Researcher: The target is a bacterial SWIM-type domain-containing protein. Where does our 65-residue minibinder sit?

Modeller: It starts across the target's N-terminal helix, a strand edge, a central helix and the C-terminal helices. All structures and outcomes here come from computer prediction, not from measurement.

Researcher: The target is: MGPDLARIGREHLDQGRVFELGEDDGGVVATVLDSGRREYDVWVGVVNGQLTGECDCKQAEASLCGHAVAVTLAALEDGIPFTSVTEQDDDDEDRFAELAAGLTFDQLVDLVARQAVADPDFADELIALTEDDED

The starting binder is: RRRLSARERYALVRGNLERFRRWASVLEVLLEEAERRGNESAARQIRIILINMYYSFIKALKKQQ

Backbone model:
Amino acid sequence: MGPDLARIGREHLDQGRVFELGEDDGGVVATVLDSGRREYDVWVGVVNGQLTGECDCKQAEASLCGHAVAVTLAALEDGIPFTSVTEQDDDDEDRFAELAAGLTFDQLVDLVARQAVADPDFADELIALTEDDED
Amino acid sequence: RRRLSARERYALVRGNLERFRRWASVLEVLLEEAERRGNESAARQIRIILINMYYSFIKALKKQQ
């Protein structure tokens, strides 16, 4: 699933379909021309520590589509930064990052989901952290 | 806004984690591509983004201790 979206996004970019790339509100905006018929206005940025895409296409499940990937790629290759995502120099953060690298993604998901079922306050924090529930 | 049931909390948390997984999976592919192409600026930015995304979940786990 990820490799397919990465391929699709790369194809959009290589075919010259990403236009008007620019910075907006700590993120990146562009217009993506898909299959020669429609233009999509795309924004990609970091919300609550999570990379998030906004696009009008019907394929944008979980705020991610080939158009958003194309814009992300374009920004990365042009050196346009996504908000103030800077390196952290906190020893506790480095230690926890090493622990995360020792877990597979599926192990992390299972651990977090089990804790969220057991603890409603933890679940509320996680929902707020991983999804923007404003408006 | 009403308090969510345990069942609703599980569904929302799982949905949020699936969104995270999709972006992380894509970014890992883009990182490998940037490294293969020698684009060190893009590779560094992707690593920072991934580290911060993973840290969000570790931060939530840390608060349970």

Take L30A/I49Y. Binder Leu30 rests on target Ala6 and Leu73, and binder Ile49 on target Leu51. Should we expect improvement?

Modeller: No, expect a steep decline. No reliable pose emerges. Alanine may leave a cavity, or tyrosine may crowd the interface.

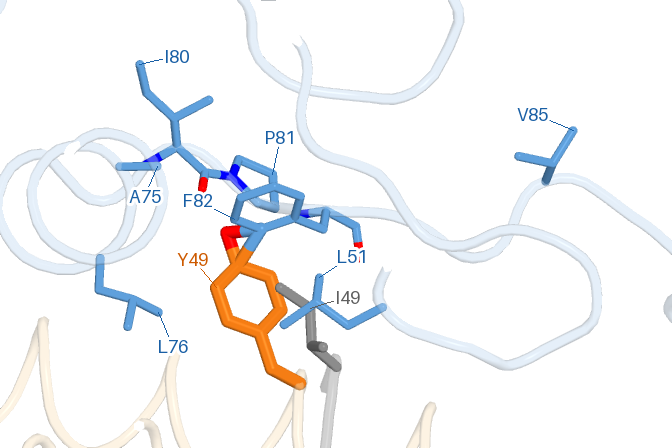
I49Y near target Leu51 and Phe82, with the old side chain gray, the new orange and the target blue. Here and below, any dashes link polar atoms that lie close in one sampled model; the discussion ignores those that don't recur across predictions.

Researcher: In R21L/I46W, Arg21 contacts target Phe105 and forms a salt bridge with Asp106, while Ile46 meets target Leu76. Is the design likely stickier?

Modeller: No, likely far less sticky, with no dependable pose. Tryptophan may be too bulky beside Leu76, though neither mutation is isolated.

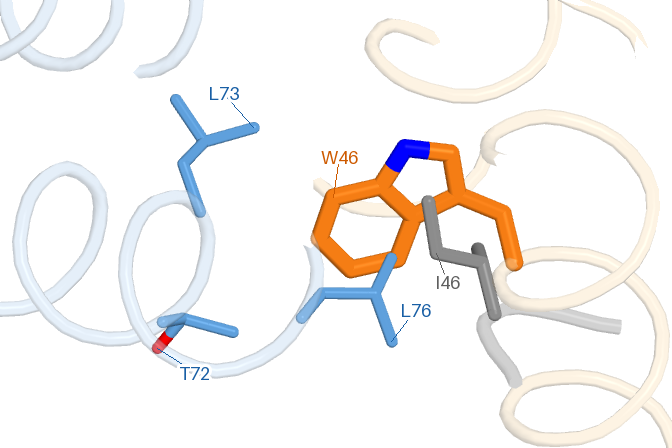
I46W beside target Thr72, Leu73 and Leu76.

Researcher: How would R21G/M53I change the interaction? Besides Arg21, it replaces Met53, which lies against target Gln50 and hydrogen-bonds to it through its backbone.

Modeller: It is predicted to weaken it. The pose shifts, Gly21 has no lasting contact, and Ile53 only grazes target Gly49. Losing the Gln50 bond may matter, and glycine can destabilize a helix.

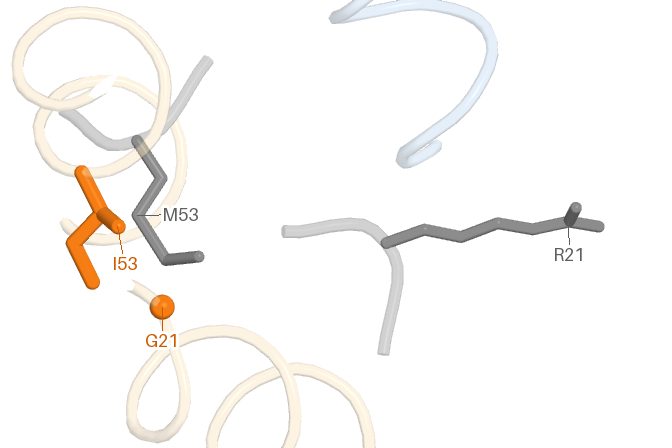
R21G/M53I, with the old binder overlaid on the new pose and no target residue near enough to draw.

Researcher: Is A42F/Y55L likely to strengthen binding? Ala42 touches target Leu76, and Tyr55 has no regular partner.

Modeller: No, it probably weakens it greatly. The complex has no trustworthy pose. Phenylalanine may not fit where alanine sat, but Y55L could also contribute.

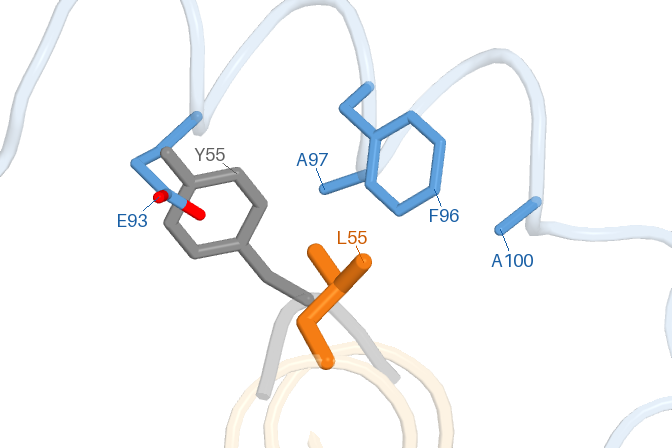
Y55L near target Glu93, Phe96 and Ala97.

Researcher: Rank R21H/E33S/I46V against the parent sequence, where Arg21 pairs with target Asp106, Glu33 with target Arg10, and Ile46 meets target Leu76.

Modeller: They look equivalent in prediction. His21 keeps target Phe105, Val46 keeps Leu76, and Ser33 skims Arg10. Both salt bridges go, suggesting neither is essential.

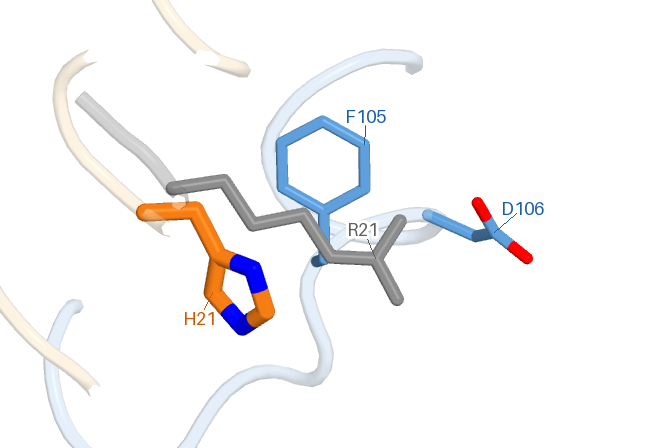
R21H beside target Phe105 and Asp106.

Researcher: Should we expect improvement from R21M/M53P/K63Q? Arg21 and Met53 have the same partners as before, and Lys63 brushes target Glu125.

Modeller: No, expect a decline. Met21 retains target Phe105, Gln63 has no partner, and Pro53 only skims target Gly49 and Gln50. Proline may distort the third helix, and the backbone bond to Gln50 is again lost.

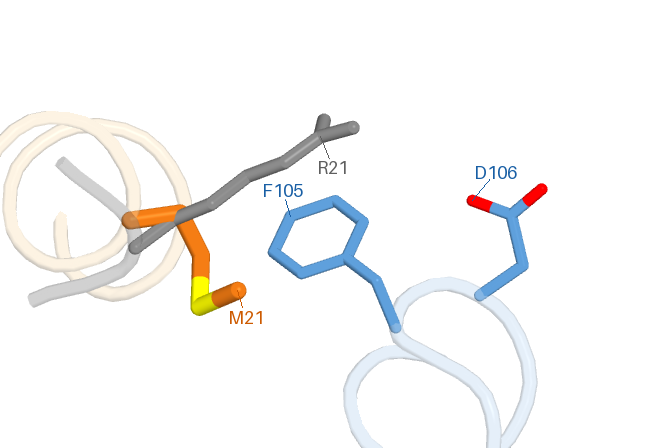
R21M beside target Phe105 and Asp106.

Researcher: Is L12Q/R21I/V29R likely stickier? Leu12 meets target Ile127, Arg21 target Phe105 and Asp106, and Val29 target Pro3 and Ala6.

Modeller: Yes, likely stickier, and it becomes the parent sequence. Gln12 keeps Ile127, Ile21 touches Phe105 and target Val109, and Arg29 keeps Ala6 while forming a salt bridge with target Asp4. The charge pairing and added hydrophobic contact could both help.

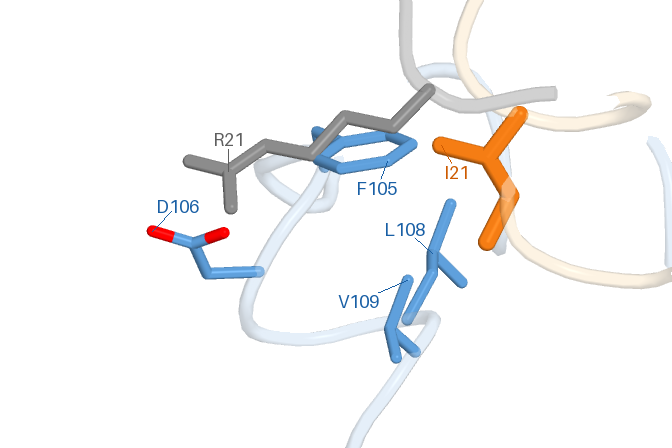
R21I among target Phe105, Asp106, Leu108 and Val109.

Researcher: How would R19V/W23M/Y55T change things? Arg19 touches target Ala62. Trp23 lies against target Leu51, Thr52 and Leu64 and hydrogen-bonds to Leu51's backbone. Tyr55 grazes target Gln88, Asp89 and Glu93.

Modeller: It is predicted to weaken binding sharply, with a different pose. Met23 keeps only Leu51, and Val19 and Thr55 have no partners. Methionine lacks tryptophan's broad ring and hydrogen-bond donor, a plausible cause.

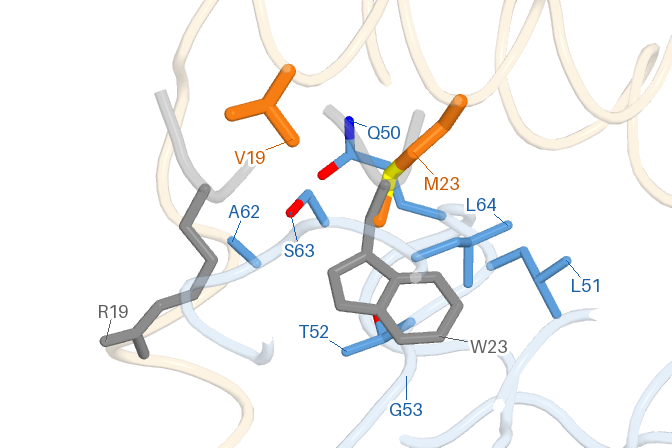
R19V/W23M near target Leu51, Thr52, Ala62 and Leu64.

Researcher: Is R2P/F57Y likely to strengthen binding? Arg2 has no consistent contact, and Phe57 brushes target Gln50 and Leu126.

Modeller: Yes, likely, and both mutations carry forward. Pro2 has no partner and Tyr57 just grazes Gln50, so their contacts don't explain it. The pose shifts, though: binder Arg3 pairs with target Asp24, and binder Leu4 rests against target Glu54 with a backbone hydrogen bond. Proline may stiffen that terminal loop.

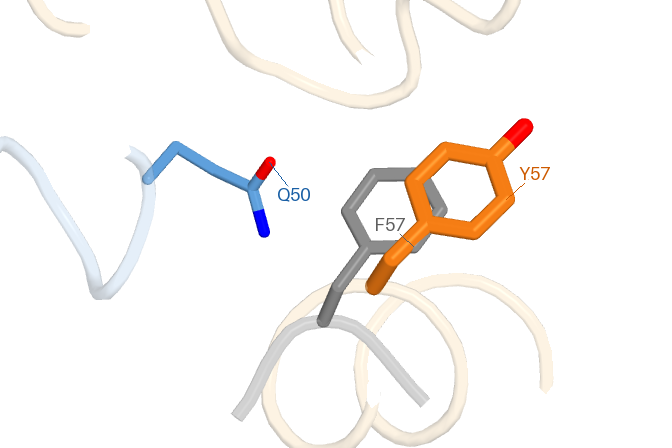
F57Y near target Gln50, with the old binder overlaid on the new pose.

Researcher: Rank Y10I/E18R against this parent sequence. Tyr10 now touches target Asn48, and Glu18 has no regular partner.

Modeller: The variant is predicted to be stronger and becomes the parent sequence. In a shifted pose, Ile10 meets target Asp89 and Arg18 forms a salt bridge with target Glu61. Reversing the charge plausibly suits this acidic loop, although either mutation could be responsible.

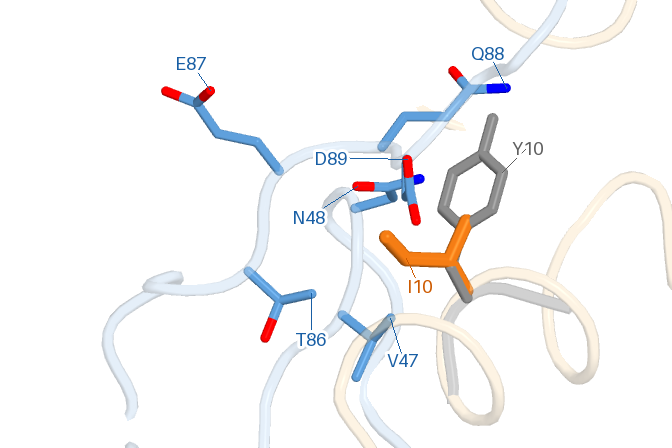
Y10I near target Asn48 and Asp89, with the old binder overlaid on the new pose.

Researcher: Should we expect improvement from R22I/N52H? Arg22 hydrogen-bonds to target Glu61's backbone, and Asn52 skims target Gly49.

Modeller: No, expect a decline. Ile22 touches Glu61 and target Leu64, and His52 reaches target Ala97. Isoleucine's side chain cannot replace the hydrogen bond, which may matter. Binder Trp23 also loses target Ala68.

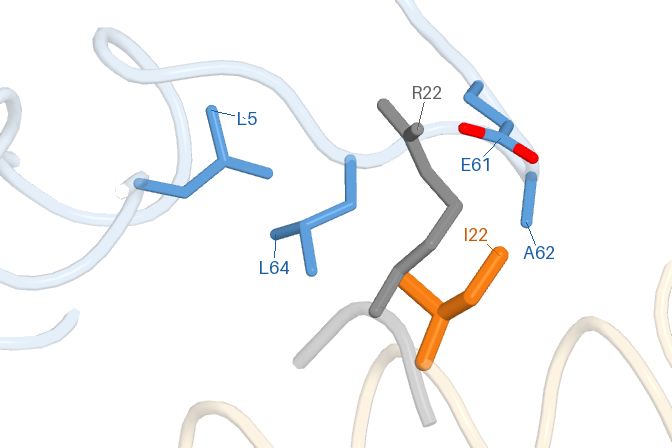
R22I near target Glu61, Ala62 and Leu64.

Researcher: Is L4A/I10H likely stickier? Leu4 contacts target Glu54 by side chain and backbone, and Ile10 touches target Asp89.

Modeller: No, likely less sticky. Ala4 keeps only the backbone bond, while His10 meets target Val47 and hydrogen-bonds to Asn48. The pose shifts and binder Arg3 loses target Asp24, so leucine may help secure the N-terminal loop.

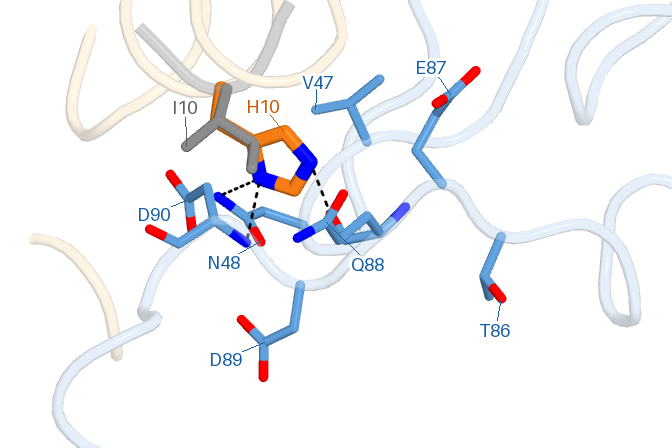
I10H near target Val47, Asn48 and Asp89.

Researcher: How would R19Q/S56A change the interaction? Arg19 touches target Ala62. Ser56 sits against target Gly49 and hydrogen-bonds to Gln50 and the backbones of Asn48 and Gly49.

Modeller: It likely wouldn't change it. Ala56 keeps Gly49 without those bonds, while Gln19 hydrogen-bonds to target Thr52, Ser63 and Leu51's backbone. The changes may cancel, or neither may matter much.

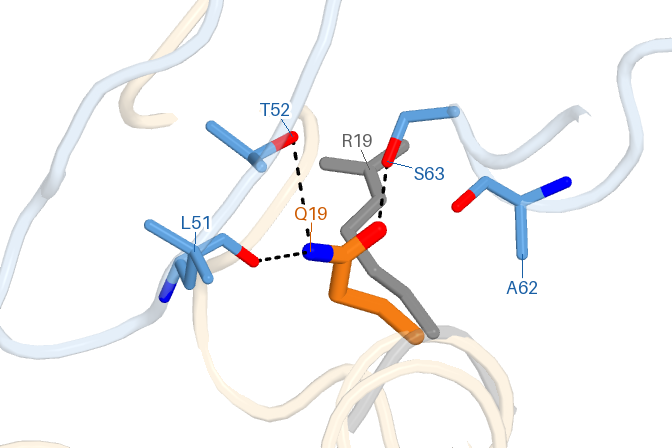
R19Q near target Leu51, Thr52, Ala62 and Ser63.

Researcher: Is R1Q/V13A/M53Q likely to strengthen binding? Arg1 touches target Asp56, Val13 lies on target Val47, Gln50 and Thr52, and Met53's backbone bonds to Gln50.

Modeller: No, it probably weakens it greatly. Gln53 hydrogen-bonds to Gln50 and target Leu51's backbone, but Gln1 and Ala13 lose their contacts. The pose shifts, releasing target Asp24 and Glu54 from binder Arg3 and Leu4. Alanine may be too short to reach the strands.

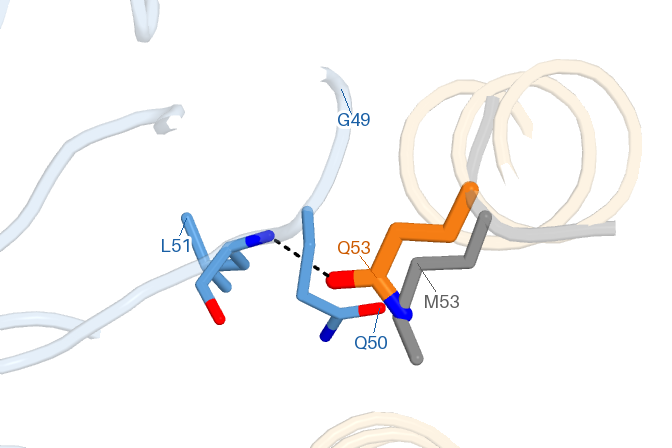
M53Q near target Gly49, Gln50 and Leu51, with the old binder overlaid on the new pose.

Researcher: Rank R19K/I46E against the parent sequence, where Arg19 meets target Ala62 and Ile46 target Leu76.

Modeller: The parent sequence is predicted to bind more strongly. The pose shifts, with Lys19 adding hydrogen bonds to target Thr52 and Ser63. Glu46 still touches Leu76, but a charge against leucine is probably costly, whereas the earlier design with valine held level.

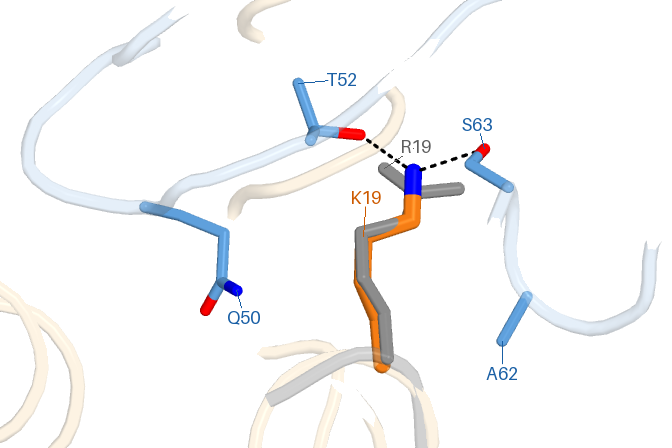
R19K near target Thr52, Ala62 and Ser63, with the old binder overlaid on the new pose.

Researcher: Should we expect improvement from Q12L/N39D? Gln12 now hydrogen-bonds to target Ser63, and Asn39 grazes target Glu77.

Modeller: No, expect no meaningful change. Neither new residue holds a contact, suggesting that the old ones contribute little.

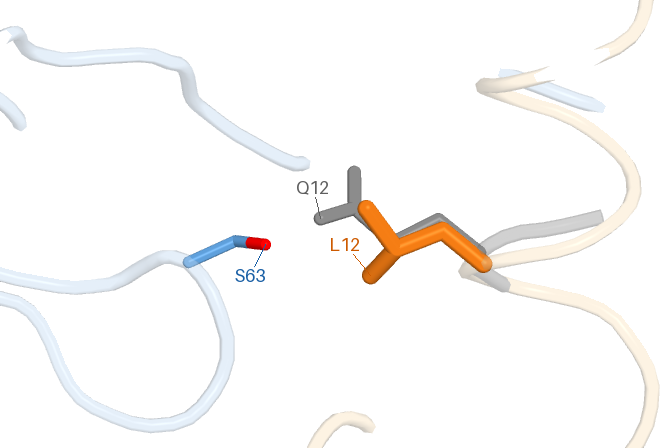
Q12L near target Ser63, with the old binder overlaid on the new pose.

Researcher: Is I10Y/W23H likely stickier? Ile10 touches target Asp89. Trp23 nestles among target Leu51, Thr52, Ser63, Leu64 and Ala68, bonding to Ser63's backbone.

Modeller: No, likely far less sticky. Tyr10 meets target Asn48 and Asp90, while His23 touches Leu64 and bonds to Leu51's backbone. The pose shifts, breaking salt bridges to target Asp24 and Glu61. Since histidine still hydrogen-bonds, tryptophan's size may be what counts, though I10Y could share the blame.

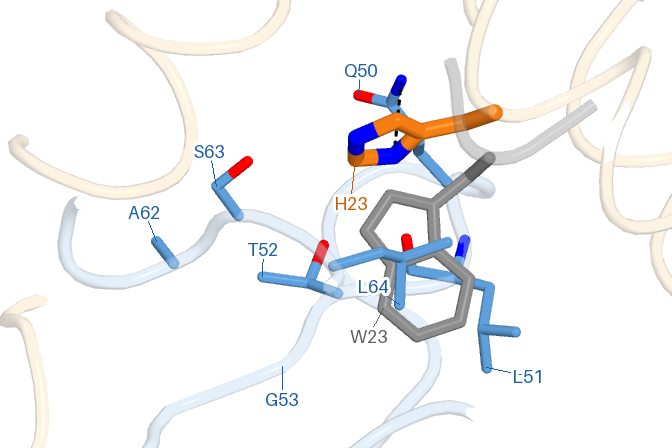
W23H near target Leu51, Thr52, Ser63 and Leu64.

Researcher: Which design comes out best?

Modeller: The one carrying R2P/Y10I/L12Q/E18R/R21I/V29R/F57Y, with a confidently modelled interface and a far better predicted result than the start: RPRLSARERIAQVRGNLRRFIRWASVLERLLEEAERRGNESAARQIRIILINMYYSYIKALKKQQ

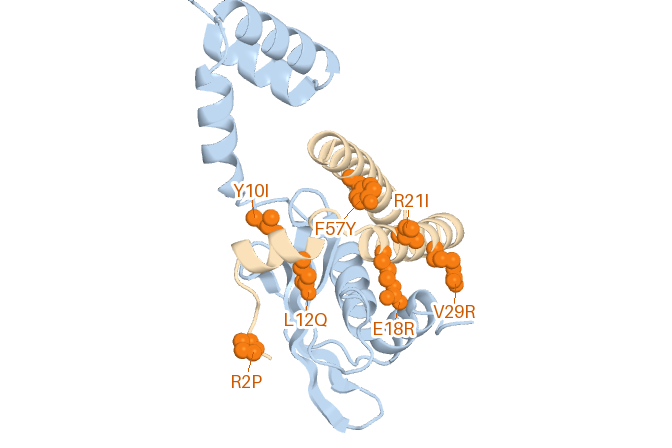
The final complex, with the target pale blue, the binder pale orange and the changed side chains as orange spheres.

Researcher: What does this target want from a binder?

Modeller: The predictions favor a hydrophobic center: binder Trp23 between target Leu51 and Leu64, with binder Val26, Leu27, Leu30, Ile46 and Ile49 covering target Leu51, Val69, Leu73 and Leu76. Binder Val13 and Leu4 lie along the target's strands, and Met53's backbone bonds to target Gln50.

Around the rim they favor arginine, with binder positions 3, 18 and 29 facing target Asp24, Glu61 and Asp4, and position 22 bonding to Glu61's backbone. Binder positions 12, 33 and 56 appear more forgiving.

They disfavor smaller residues at binder positions 4, 13, 23 and 30, aromatics at 42, 46 and 49, an acid at 46, and replacing Met53. Because the mutations always come in groups, each preference remains an inference.